# Questions at the interface of a minibinder and a DNA methyltransferase

The target is methylated-DNA--[protein]-cysteine S-methyltransferase from Actinomycetospora succinea.

Target sequence: MTTSTTHPTVLGPLSLSATEHGISFCAFEDTPRKTWKQVKAVRPTGDSEVASLWLSRACQELDAYFAGALAEFTVQVDLRSVPEFDRRVLAALQEVPAGRTTTYGELAVRAGAGPQGARRVGGVMARNPVLVLVACHRVLGASGDLTGYAGGLERKRALLDLERETAADLPAAS

Starting minibinder, 72 residues: MKLEEIKKLVEDFYKENPMAKVFLGDMIDKQIKRVEKYGTGNEKARGRLKRGLDVLFKDDPEYKKRLEELMQ

Backbone model:
């Protein structure tokens, strides 16, 4: 029973892992291994069949997402391995829909770190174990600059562009 | 595009592939509803539906072929 896989995308292959609680790891394979080794040390403790179903759902939703047919993921993520502050920040981030963005400062306020917590939130974004599904690419600098992304700035721009197009309303033909 | 025949094709696919409905059914339903709302001539709604169905039928060439016939 497989609890990890590599899934191809137009932006390069993603490495994914799951537990019975959801996707616990998702990163582009050319991401330095240091950033994902820490998270992969979390071993599944439950039903591996359930974990395999989360993995299968994630891969199918990623196909739909990159095809521009899916705006919001429904697959569950497992963030039990991250510190409590990181979890609060990532939970607040999940409220930012595709096609929208937030800033490090705004996210810091929502996570209870106050407006001075933007640098701390930047650290949380750098440590995000579940790229794409937990949308740290939607977090921008105060002036709208991309600043950083664990998958690289070209991928951050591509994800934002994709989400803007997918989320666009199509009321009438021009 | 023959939307009612596409809807039947999707329902037939779900009978053979019930997990596909569980994983992607809501996404496909949303795209069908967009085409119903904006019309089968709306290029963006039509394109989104086609892309979703291409994902749904990814591993089934018979369904992909039938889809192409119905989408024209």
């Amino acid at each position: 029973m497989t609890t990890s896989t590599t899934h191809p995308t137009v932006l390069g292959p993603l490495s994914l892992s799951a537990t019975e609680h959801g996707i616990s790891f998702c990163a582009f394979e050319d991401t330095p291994r240091k950033t994902w080794k820490q998270v992969k040390a979390v071993r599944p403790t439950g039903d591996s069949e359930v974990a395999s179903l989360w993995l299968s759902r994630a891969c199918q939703e990623l196909d739909a997402y990159f095809a521009g047919a899916l705006a919001e993921f429904t697959v569950q993520v497992d963030l039990r391995s991250v510190p409590e502050f990181d979890r609060r920040v990532l939970a607040a981030l999940q409220e930012v829909p595709a096609g929208r963005t937030t800033t490090y400062g705004e996210l810091a306020v929502r996570a209870g770190a106050g407006p001075q917590g933007a640098r701390r939130v930047g650290g949380v974004m750098a440590r995000n174990p579940v790229l794409v599904l937990v949308a740290c690419h939607r977090v921008l600098g105060a002036s709208g600059d991309l600043t950083g992304y664990a998958g690289g700035l070209e991928r951050k721009r591509a994800l934002l562009d994709l989400e803007r197009e997918t989320a666009a309303d199509l009321p009438a033909a021009s | 595009m023959k939307l009612e025949e596409i809807k039947k094709l999707v329902e037939d696919f779900y009978k053979e592939n019930p997990m596909a409905k569980v994983f992607l059914g809501d996404m496909i339903d949303k795209q069908i509803k967009r085409v119903e709302k904006y019309g089968t001539g709306n290029e963006k709604a039509r394109g989104r539906l086609k892309r979703g169905l291409d994902v749904l039928f990814k591993d089934d060439p018979e369904y992909k072929k039938r889809l192409e016939e119905l989408m024209q």

Every structure and every effect on binding here is a computed estimate, presumably reasonable but never measured.

## Helix 2, helix 3 and the loop between them

Does L24Y make this a better binder? No, it is predicted to make a far worse one. In the starting design, our reference until something beats it, L24 sits on helix 2 and rests against Q60 in a target helix. With tyrosine there, the binder can no longer be placed reliably on the target. Tyrosine is longer and more rigid than leucine and ends in a polar hydroxyl, so it may simply not fit the space.

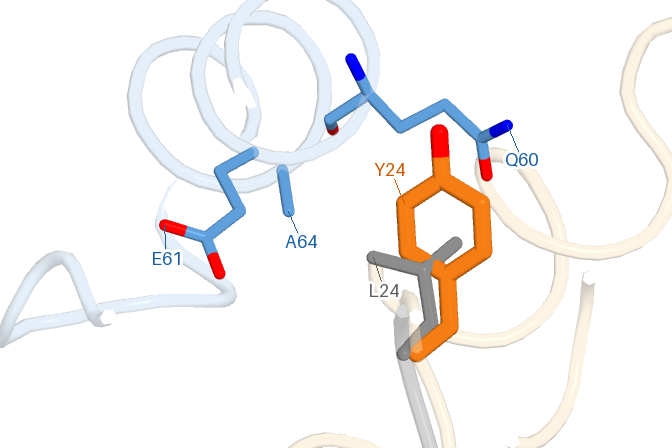
L24Y laid onto the earlier design's pose, with the old side chain in gray, the new one in orange and target Q60, E61 and A64 in blue. Only one of the repeated predictions is pictured each time, with dashes for its possible hydrogen bonds; some don't hold up in repeat predictions, and the text doesn't count them.

What happens to binding when the binder carries N42L? It is predicted to deteriorate sharply. N42 lies in the binder loop between helices 2 and 3 and only grazes target L170, yet the leucine variant has no dependable docking position. So faint a contact does not explain the loss. Asparagine often supports turns and helix ends, so the damage may be to the binder's own shape.

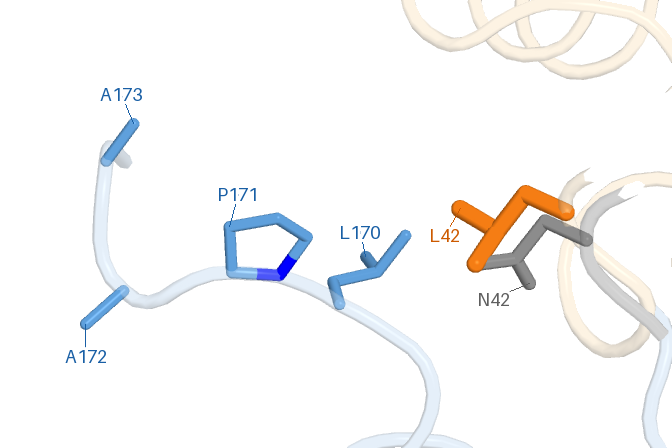
N42L beside target L170, P171, A172 and A173.

Does the R48Y variant outperform the reference? No, its computed binding falls far short. From helix 3 of the binder, R48 hydrogen-bonds to the backbone of target E165, T166 and A168 and lies against T166. With tyrosine, the arrangement of the complex becomes uncertain. A target helix ends here, and such ends expose carbonyl oxygens that suit arginine's positive charge and spread of hydrogen-bond donors. A lone hydroxyl is probably a poor substitute.

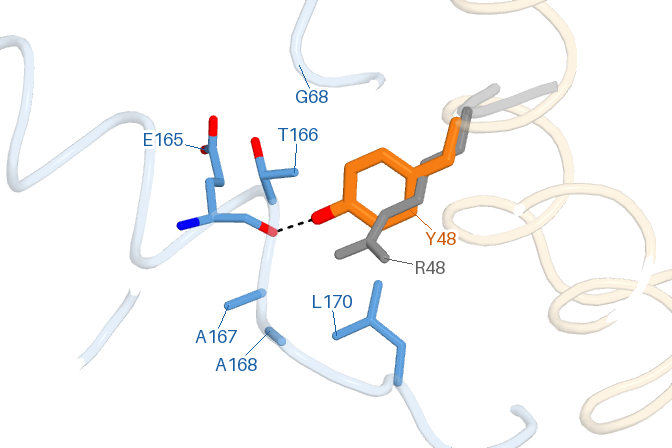
R48Y with target G68, E165, T166, A167, A168 and L170.

Up, down or flat: where does binding go after G52A? Down, by prediction, though less steeply than in the earlier trials. G52, on binder helix 3, just brushes target A69, and the alanine variant finds no convincing placement. Having no side chain, glycine lets another surface come very close, and even an added methyl group may hinder that approach.

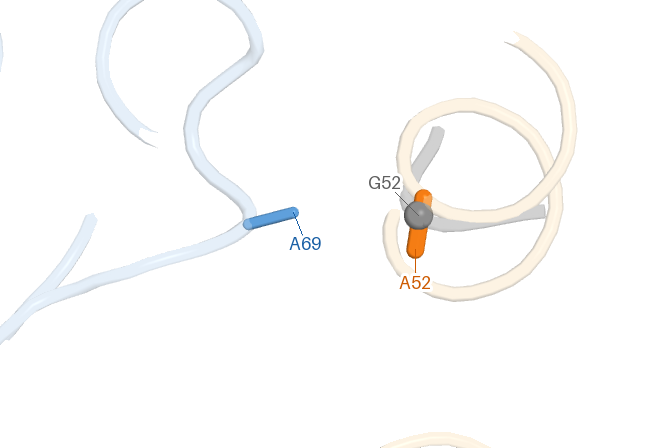
G52A next to target A69.

## Position 23 and the first two helices

True or false: F23R would cost the binder some of its binding. True, and the predicted loss is large. F23, on binder helix 2, lies across S56, R57 and Q60 of the target, while the arginine variant yields no trustworthy complex. Those target residues are polar, but their carbon atoms can still form a bed for a flat ring. Losing the ring is the likely problem, and a positive charge beside target R57 may add to it.

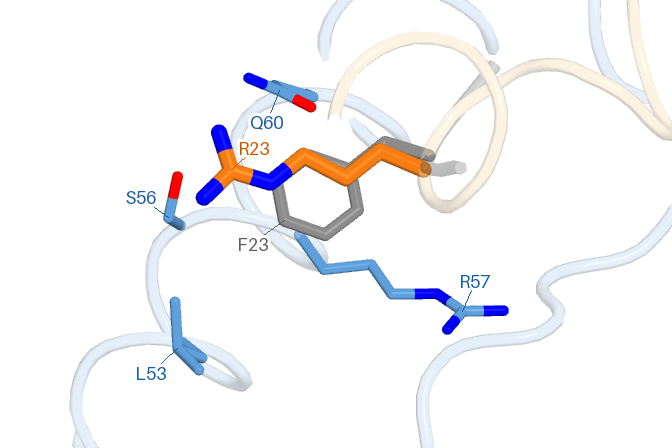
F23R facing target L53, S56, R57 and Q60.

Does F13Y make a better binder? Yes, the prediction is that it does. Position 13 is on binder helix 1, and neither phenylalanine nor tyrosine keeps up any contact with the target, so the contacts do not explain the gain. The added hydroxyl might help the binder's own helices settle together. F13Y is carried forward in the new reference.

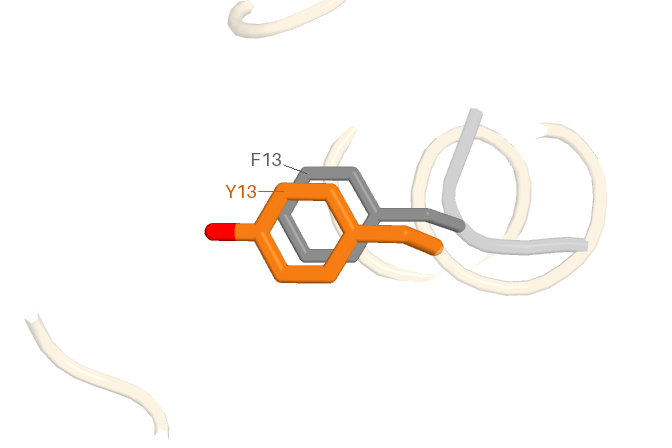
F13Y, with no target residue near enough to be drawn.

What becomes of binding when the binder carries F23M? It is expected to deteriorate badly. Where the binder's phenylalanine covers target S56, R57 and Q60, methionine leaves the docking unresolved. Methionine is hydrophobic and uncharged, so charge alone cannot account for both results at this position. Together they suggest a need for the breadth and stiffness of the aromatic ring.

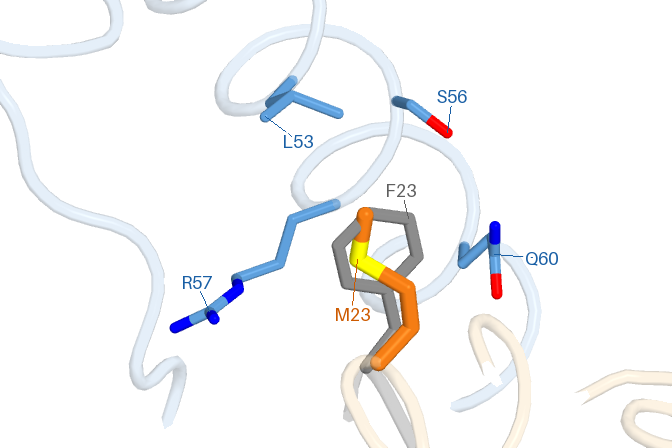
F23M alongside target L53, S56, R57 and Q60.

Does the K30E variant outperform the reference at binding? Yes, as modelled, it does. Neither lysine nor glutamate at this helix 2 position has a lasting contact with the target, but the interface shifts elsewhere. Binder M27 gains packing against target A64, and binder R51 gains a hydrogen bond to the backbone of target G68 and a salt bridge with target D169. Meanwhile, binder Y38 and K44 come away from target L170.

Reversing a surface charge may alter how nearby side chains arrange themselves, which would make the benefit indirect. The reference now carries F13Y and K30E.

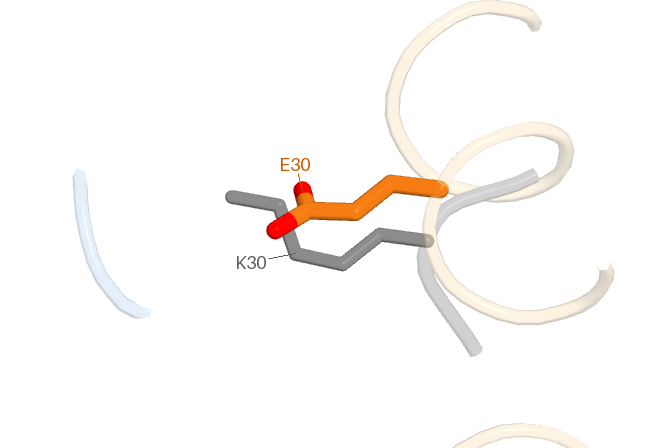
K30E, with no target residue within drawing range.

## The loop facing target D63

Is binding up, down or flat after K58W? Far down, according to the prediction. K58, in the binder loop after helix 3, forms a salt bridge with target D63. Tryptophan has no charge to offer that aspartate, and the variant has no well-defined position on the target. Either the missing charge or the added bulk could be responsible.

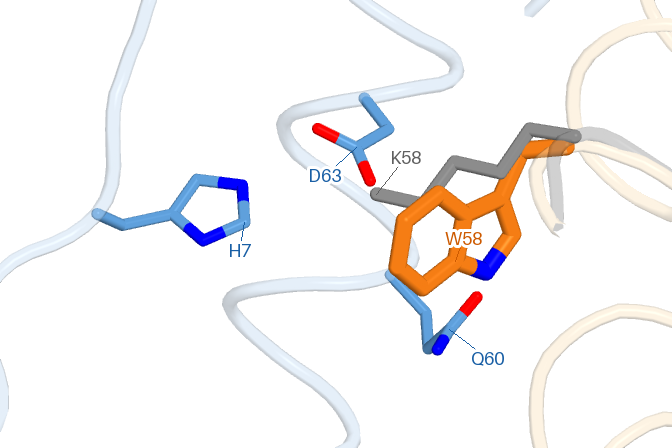
K58W laid onto the earlier design's pose, near target H7, Q60 and D63.

True or false: K58F would weaken the binder's hold on the target. True, computed binding drops heavily. Phenylalanine also gives up the salt bridge to target D63, and again no reliable complex emerges. Since a smaller ring does not help, the lost positive charge is the simplest shared explanation, although these trials cannot exclude a general intolerance of aromatic rings here.

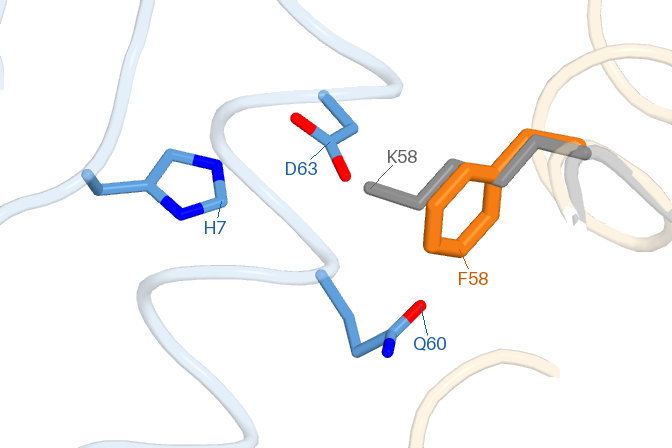
K58F overlaid on the earlier design's pose, with target H7, Q60 and D63.

## Helix 2 along the target from Q60 to T74

Does M27T give us a better binder? No, a much worse one is predicted. In the reference, M27 reaches from binder helix 2 to a nonpolar patch formed by target A64, A69 and L70. With threonine, the binder's placement is in doubt. Threonine is shorter and more polar, so it probably cannot cover that patch, and its branching next to the backbone is also less favorable in a helix.

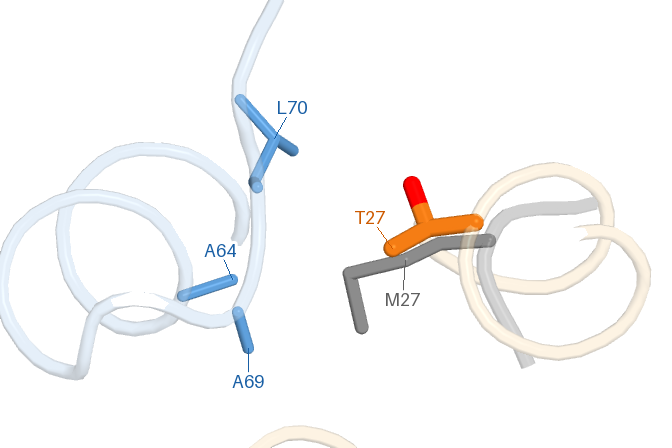
M27T opposite target A64, A69 and L70.

What happens to binding with the replacement Q31N? It is predicted to improve. On binder helix 2, glutamine and asparagine both hydrogen-bond to the backbone of target A69, so the bond survives on a side chain one carbon shorter. Elsewhere, binder Y38 and K44 return to target L170, and binder R48 settles against target A69. In exchange, Y38 leaves target P171 and binder R51 loses its salt bridge with target D169.

The shorter link may seat the binder more snugly against the target loop. Q31N joins F13Y and K30E in the reference.

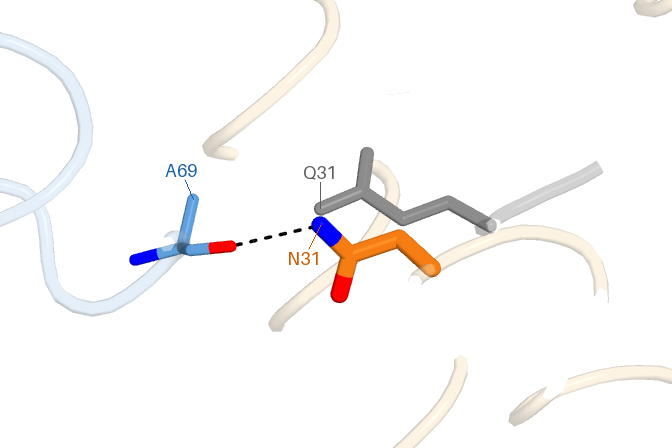
Q31N beside target A69.

Does L24Y, made in this updated background, outperform the reference? No, its predicted binding is far poorer. This time the complex can be read: binder Y24 lies against target Q60 as leucine does, but binder V55, on helix 3, loses its packing against target A64. The larger ring may prop the surfaces apart. A replacement can keep its own contact and still disturb another.

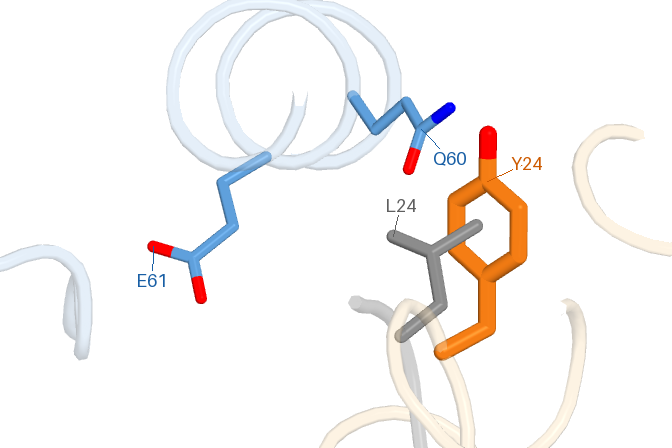
L24Y with target Q60 and E61.

Up, down or flat: binding after D26A? About flat, in the prediction. D26, on binder helix 2, only skims target T74, and alanine makes no persistent contact at all. Neither that touch nor the negative charge seems to contribute much. With no clear gain, the reference keeps its aspartate.

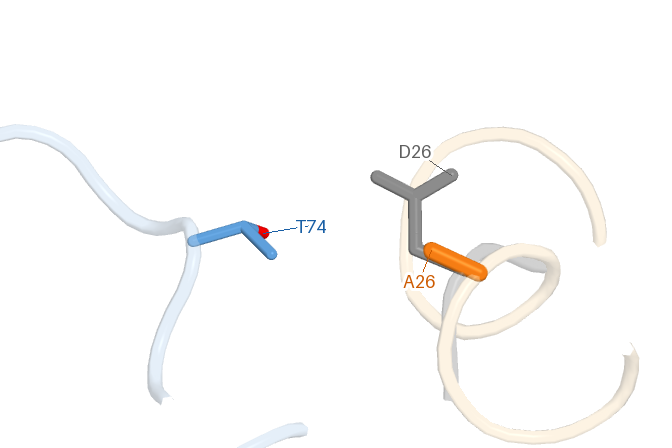
D26A near target T74.

True or false: L24W would cost the binder some binding. True, and the modelled cost is severe. Leucine's fit against target Q60 gives way to a complex with no settled geometry. Tryptophan is larger still than tyrosine, which supports the idea that binder position 24 has limited room.

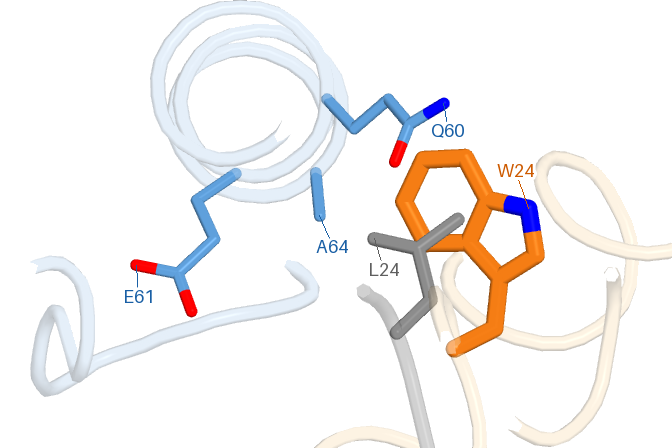
L24W facing target Q60, E61 and A64.

Does L24D make this a better binder? No, it is expected to be far worse. Aspartate hardly reaches target Q60, and binder R48 loses its packing against target A69. Excess bulk cannot be the explanation here. More likely, aspartate supplies too little nonpolar surface, and its charge may be unwelcome near target E61. All the replacements at this position point toward a medium-sized hydrophobic side chain.

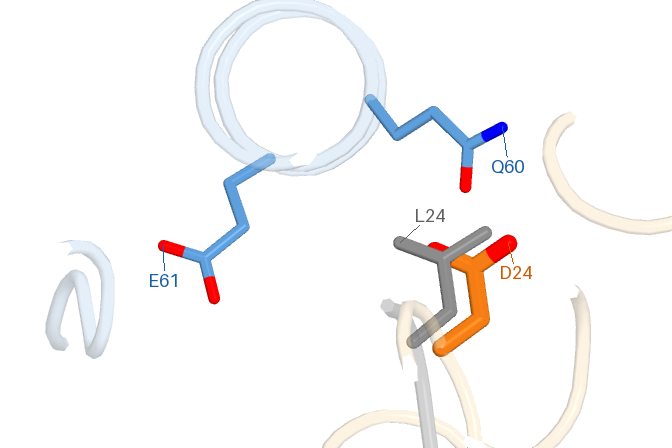
L24D next to target Q60 and E61.

## The whole interface

The best design carries F13Y, K30E and Q31N, and it is predicted to bind far better than the starting design, with a confidently modelled interface.

Final sequence: MKLEEIKKLVEDYYKENPMAKVFLGDMIDENIKRVEKYGTGNEKARGRLKRGLDVLFKDDPEYKKRLEELMQ

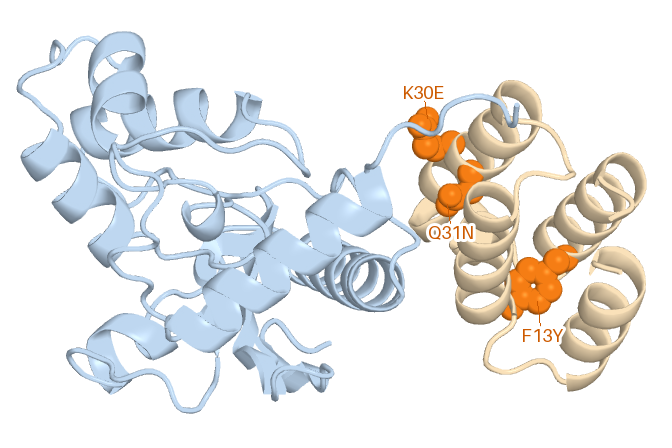
The whole final complex, with the target in pale blue, the binder in pale orange and the side chains that differ from the start as orange spheres.

So what does this target want from a binder? Along binder helix 2, the predictions favor nonpolar side chains of particular shapes: an aromatic ring at 23 over target S56, R57 and Q60, leucine at 24 against target Q60, and a long, flexible methionine at 27 on target A64, A69 and L70. On helix 3, they favor glycine over alanine at 52, close to where binder V55 meets target D63 and A64.

Around this core, they favor polar groups that reach the target's backbone and acidic side chains. These include a short amide at binder position 31 for the backbone of target A69, arginine at 48 for the backbone of target T166, and lysine at 58 for the charge of target D63.

Other contacts in the final model are untested by any replacement. Binder R51 bonds to the backbone of target A67 and G68, binder R34 to that of target A168, and the backbone of binder V22 to target R57. Binder Y38 and K44 both rest on target L170, with Y38 hydrogen-bonded to target D169 and K44 paired with target E165.

The predictions argue against large rings or an acid at binder position 24, giving up the ring at 23, a short polar residue at 27, and aromatics in place of the positive charges at 48 and 58. They also favor tyrosine at 13, glutamate at 30 and the original asparagine at 42, so positions with little or no contact with the target deserve attention too.